# A nanobody on the helical face of a GntR-type domain

The binder covers two neighboring helices, and the loops that follow them, on an HTH gntR-type domain-containing protein from Enterobacteriaceae. This surface mixes nonpolar side chains with charged and polar ones. All structures and binding outcomes here come from computational prediction, not from measurement.

Target sequence: MGHKPLYRQIADRIREQITCGELKPGDALPTESALQTEFGVSRVTVRQALRQLVEQQILESIQGSGTYVKEERVNYDYFSVNQF

Starting nanobody: EVQLLESGGGLVQAGDSLRLSCAASGRTSRILAVGWFRQAPGKEREFVAAILVISDKTYYADSVKGRFTISRDNAKNTVYLQMNSLKPEDTAIYYCAARVRLRHPSVRDEGEYNYWGQGTQVTVSS

Residues are numbered sequentially along each chain, without an antibody numbering scheme. Every swap is in the binder, and each variant is built on and compared with the current lead, initially the starting nanobody.

At the outset, CDR1 lies along the target's first helix, near R13, E16 and C20. CDR2 meets target I10, F39 and G40, while CDR3 places binder L102 between the helices.

## The contacts around target Q17

With R30I/V100P/P105L, predicted affinity decreases. In the current lead, binder R30 in CDR1 pairs with target E22, while in CDR3 the V100 backbone hydrogen-bonds to target Q17 and P105 rests on target A34, T37 and E38. The variant has no reliable docked position. Proline lacks a backbone NH and restricts loop shape, so it may disturb the Q17 bond, though the other swaps could contribute.

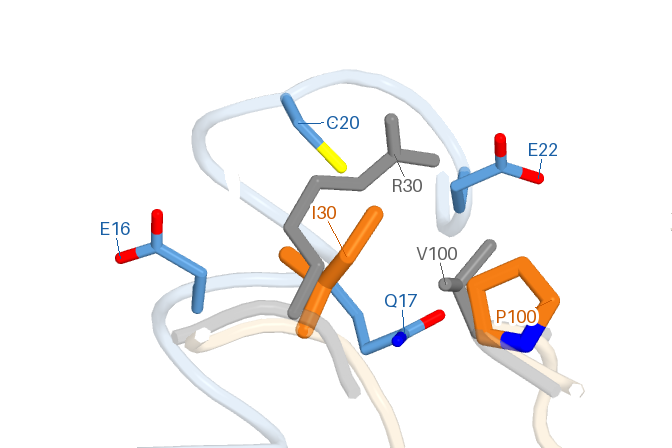
R30I and V100P near target E16, Q17, C20 and E22, with old side chains in gray, new ones in orange and target residues in blue. The close-ups each come from a single predicted structure, whose polar contacts are dashed; the text counts only contacts that most of the models share.

R30S/R99G/R101S leaves predicted affinity about the same. Salt bridges from binder R30 and R101 to target E22 disappear, as does the one from R99 in CDR3 to target E38, although binder S101 still hydrogen-bonds to E22. These bridges appear dispensable, perhaps because water competes well for surface charges. The current lead stays.

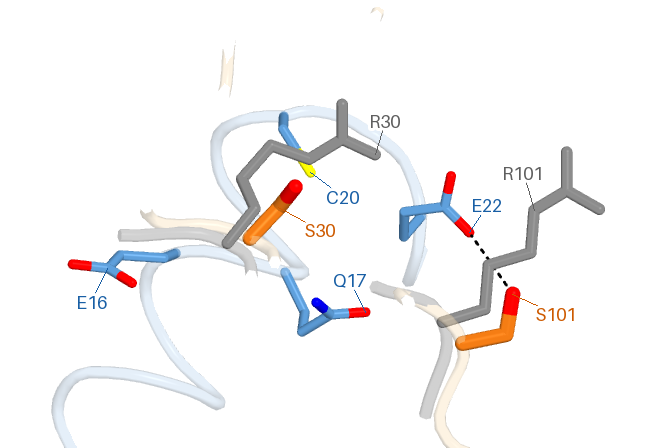
R30S and R101S beside target E16, Q17, C20 and E22.

## CDR3 and the space between the helices

R99H/L102Y/P105L is expected to be a much weaker binder. Binder L102 normally nestles among target Q17, P30, L35, E38 and F39, with its backbone bonded to Q17. The model cannot place the variant with confidence. Since the bridge at position 99 seems expendable, the bulky, polar-tipped tyrosine is a plausible cause, as is the repeated P105L.

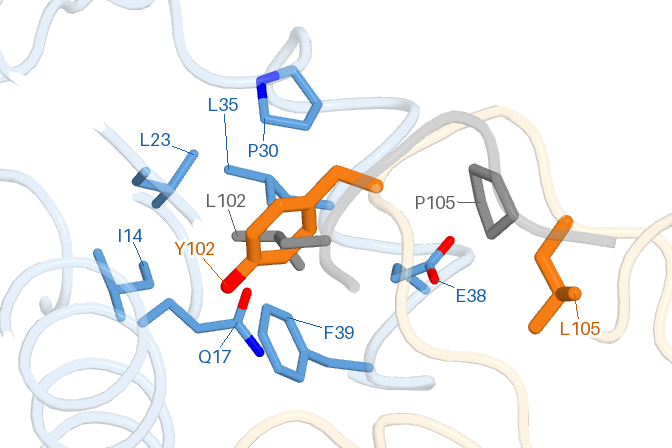
L102Y and P105L with target Q17, P30, L35, E38 and F39.

By the model, R30K/Y59R/L102W is far less likely to bind. Lysine keeps the charge at position 30, and binder Y59 in CDR2 only grazes target T37. Tryptophan, however, puts two fused rings where leucine fitted, and crowding may explain why no dependable pose emerges.

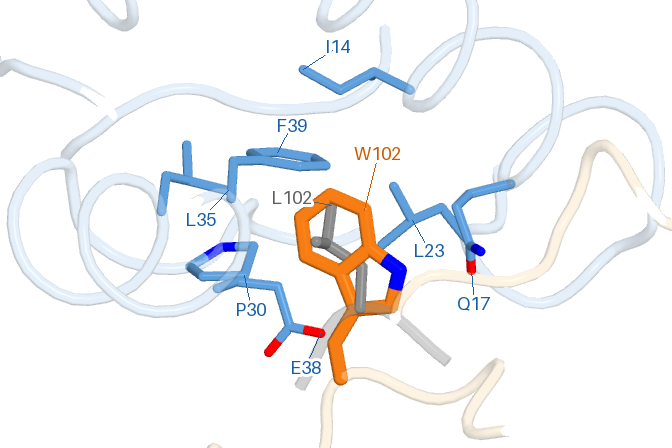
L102W among target I14, Q17, L23, P30, L35 and F39.

Predicted affinity decreases sharply for R30Y/I54M/L102A. Again the docking is uncertain. Alanine would leave much of leucine's space empty, while methionine changes the shape of a CDR2 residue that lies against target Q9, I10, R13 and F39. Both larger and smaller residues at 102 have now fared poorly, though never as lone swaps.

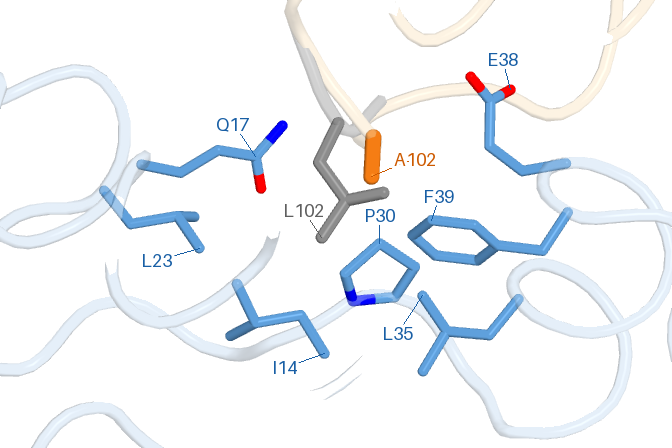
L102A among target I14, Q17, L23, P30, L35 and F39.

## Around target R13 and E38

I31V/R99K makes no appreciable difference to predicted affinity and is not kept. Binder V31 retains the hydrogen bond to target R13, which uses the CDR1 backbone and so need not depend on side-chain length. Binder K99 preserves the salt bridge to target E38.

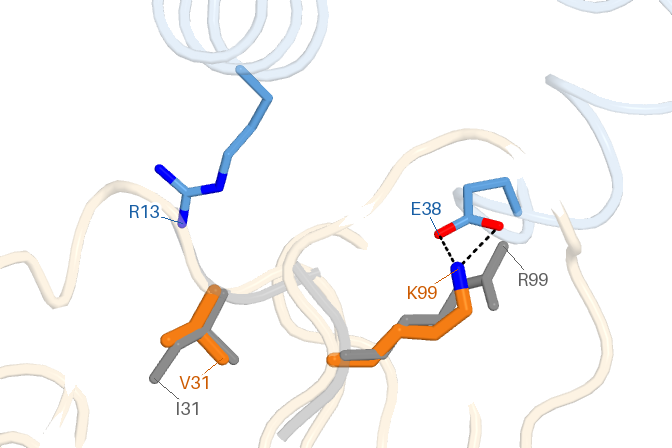
I31V and R99K with target R13 and E38.

The model rates R99L/R103W/P105T about as likely to bind as the current lead, which remains in place. Binder L99 gives up the bridge to target E38, and T105 loses most of proline's contact with the second helix. Binder W103 leans on E38, which arginine only brushed, so gains and losses may cancel.

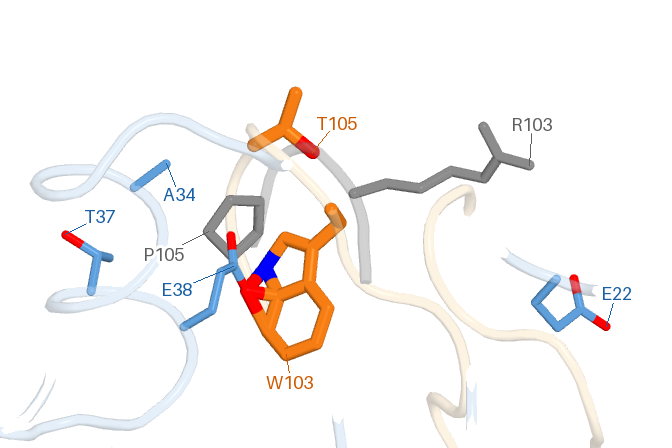
P105T and R103W near target E22, A34, T37 and E38.

## CDR2 and the nonpolar patch at target F39

For I54V/K57Y/L102Y, the expectation is much weaker binding. Valine trims a CDR2 contact, and the tyrosine at 57 replaces a lysine that scarcely reaches target G40. No trustworthy pose results. Every variant that replaces binder L102 shares this outcome, suggesting that its site is selective about size and shape.

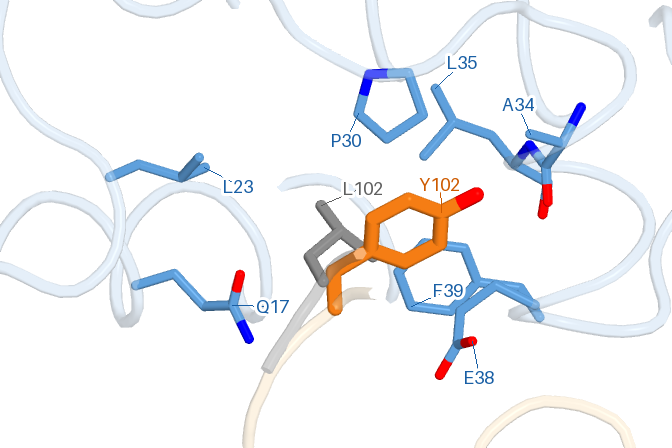
L102Y with target Q17, L23, P30, L35, E38 and F39.

Predicted affinity increases with S29L/I54V/R103F, which becomes the current lead. Binder L29 keeps serine's backbone bond to target R13 and adds packing against R13 and E16, whose hydrocarbon stems can accommodate a leucine. Binder V54 trades contact with target R13 for L6, while retaining Q9, I10 and F39. Binder F103 makes only a glancing contact. The added nonpolar packing may explain the gain, but no swap can be credited alone.

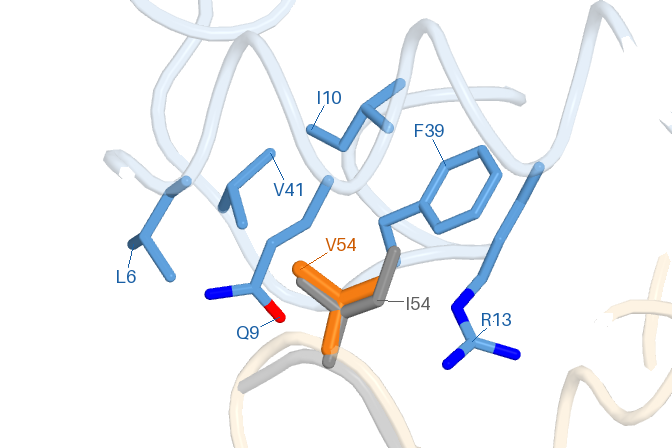
I54V against target L6, Q9, I10, R13 and F39.

L32K/K57L/R99K brings a large decrease in predicted affinity. The model finds no convincing arrangement for the pair. R99K was tolerated earlier, and binder K57 has no stable contact to lose. That points toward position 32 in CDR1, where leucine lay against target R13 and F39 and lysine would bring a positive charge next to an arginine and a nonpolar ring.

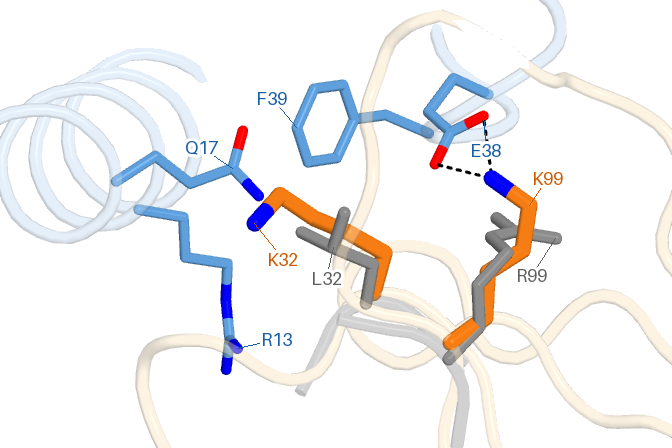
L32K and R99K near target R13, Q17, E38 and F39.

## CDR1 along the first helix

R30M/L52I/F103P is less likely to bind, by the model. Binder M30 still covers target E16 and C20 but loses the bridge to E22. In CDR2, I52 settles onto target F39, and in CDR3, P103 meets target P30. These contacts do not readily explain the decline, although proline might constrain the loop beside binder L102.

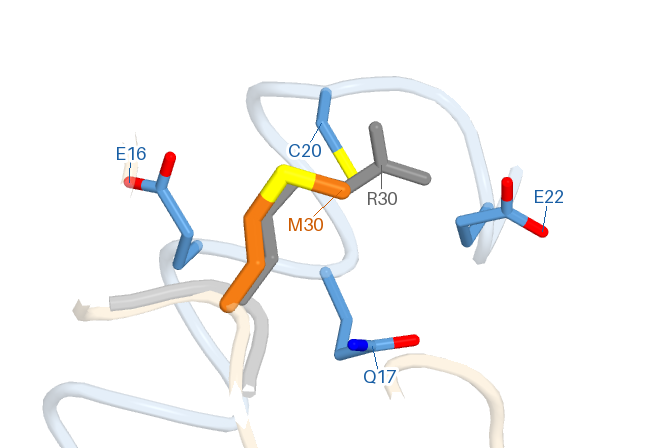
R30M beside target E16, Q17, C20 and E22.

A weaker binder is also expected from R30N/V54Q/K57Q. Binder N30 loses the salt bridge but gains a backbone bond to target Q17, and Q57 remains out of steady contact. Binder Q54 hydrogen-bonds to target Q9 and R13 while giving up L6 and I10, and binder L29 and L32 lose packing too. The new polar bonds may not repay the loss of nonpolar contact.

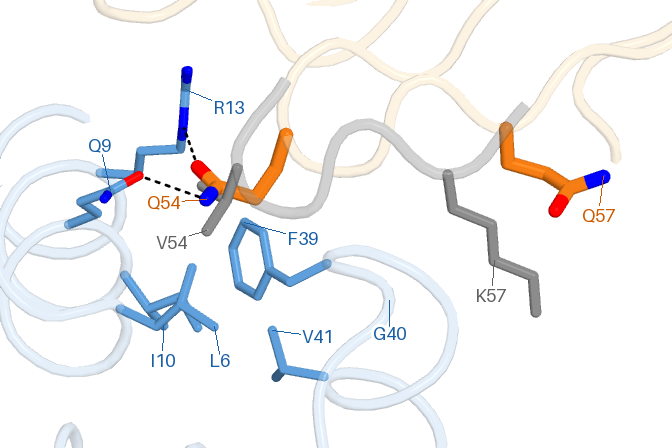
V54Q and K57Q near target L6, Q9, I10, R13, F39 and G40.

R30L/R101S/H104A increases predicted affinity, and all three swaps carry forward. Both bridges to target E22 go. Binder L30 lies across target E16, Q17 and C20, with a backbone bond to Q17, while S101 and A104 only skim target E38. Nearby, binder L102 gains contact with target L23, and F103 with target P30. Closer CDR3 packing may matter, since hydrophobicity at 30 was not enough in the isoleucine and methionine variants.

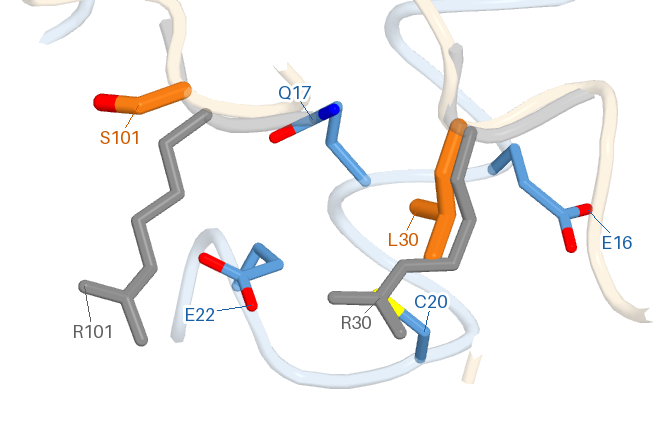
R30L and R101S beside target E16, Q17, C20 and E22.

## The end of the second helix and its surroundings

L32I/K57I/P105T is expected to be a stronger binder and takes over as the current lead. Binder I32 stays on target F39 and exchanges R13 for E38. Binder I57 reaches target G40, where the lack of a side chain lets a nonpolar group approach the backbone. These contacts may outweigh two small losses: binder T105 drops proline's faint touch on E38, and L102 slips off target L23.

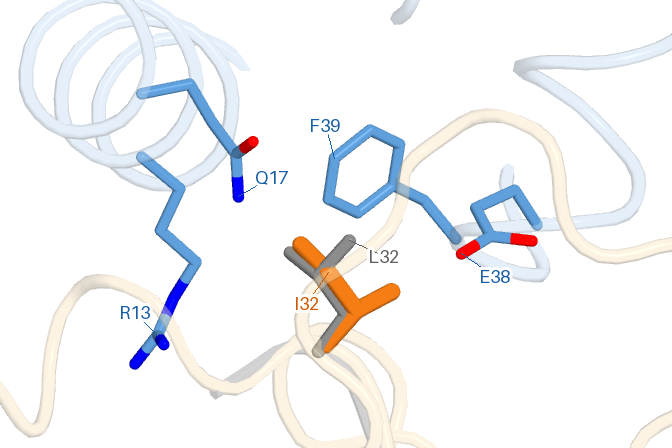
L32I with target R13, Q17, E38 and F39.

With L29G/V53Y/S55I, the model finds binding far less likely. Binder G29 keeps the backbone bond to target R13 but loses leucine's packing. In CDR2, Y53 contacts R13 as valine did, while I55 touches target L6 and G40 but lacks the hydroxyl that bonded serine to the backbone of target F39. Binder R72 also ends up near target R13, where like charges would repel. Any of these changes may contribute.

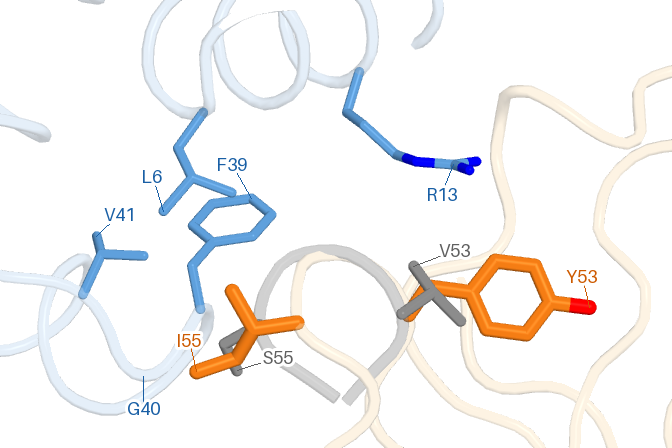
S55I and V53Y near target L6, R13, F39 and G40.

Predicted affinity increases for R99L/V100T, and both swaps are kept. Binder L99 surrenders the bridge to target E38, while T100, branched like valine, preserves the backbone bond to target Q17. Binder L102 now reaches target I14, and V53 leaves target R13. A better seat for L102 is a possible explanation, as neither swapped residue gains an obvious contact.

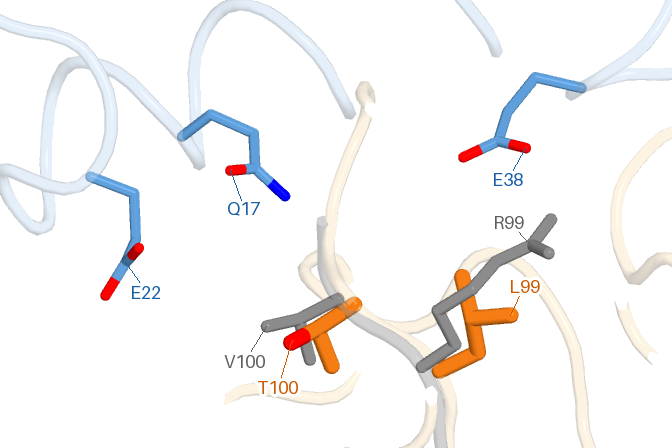
V100T and R99L near target Q17, E22 and E38.

## What the target wants

The best design overall combines S29L/R30L/L32I/I54V/K57I/R99L/V100T/R101S/R103F/H104A/P105T. It has a confidently modelled interface and is expected to be a much stronger binder than the starting nanobody.

Final nanobody: EVQLLESGGGLVQAGDSLRLSCAASGRTLLIIAVGWFRQAPGKEREFVAAILVVSDITYYADSVKGRFTISRDNAKNTVYLQMNSLKPEDTAIYYCAALTSLFATSVRDEGEYNYWGQGTQVTVSS

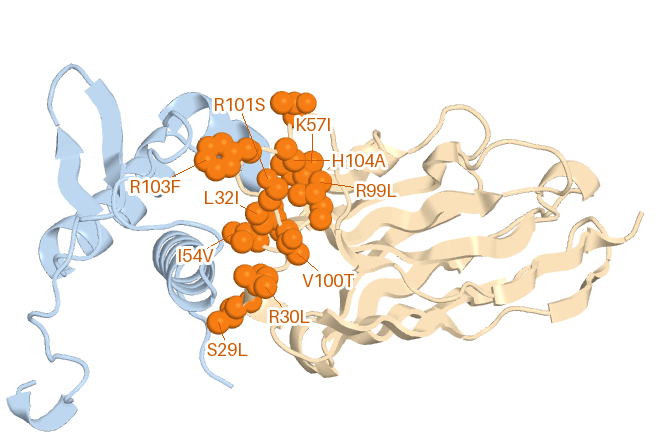
The final complex, with the target in pale blue, the binder in pale orange and side chains that differ from the start as orange spheres.

The predictions favor a nonpolar center with leucine at binder position 102, surrounded by target I14, Q17, L23, P30 and F39. Beside it, binder F103 covers target L23, L29 and P30. Compact aliphatic residues suit binder positions 32 and 54 around target F39, and 57 over target G40. Leucines at binder 29 and 30 suit the first helix.

The favored polar contacts mostly involve backbone: binder 29 and 31 to target R13, binder 100 to target Q17, and the side chain of binder S55 to the backbone of target F39. The salt bridge from binder R27 to target E16 persists, but those to E22 and E38 appear optional.

The predictions disfavor aromatic residues or alanine at binder 102, lysine at 32, glutamine at 54, proline at 100 or 103, and removing the side chain at 29 along with the hydroxyl at 55. Because these swaps all came in combinations, each caution remains an inference.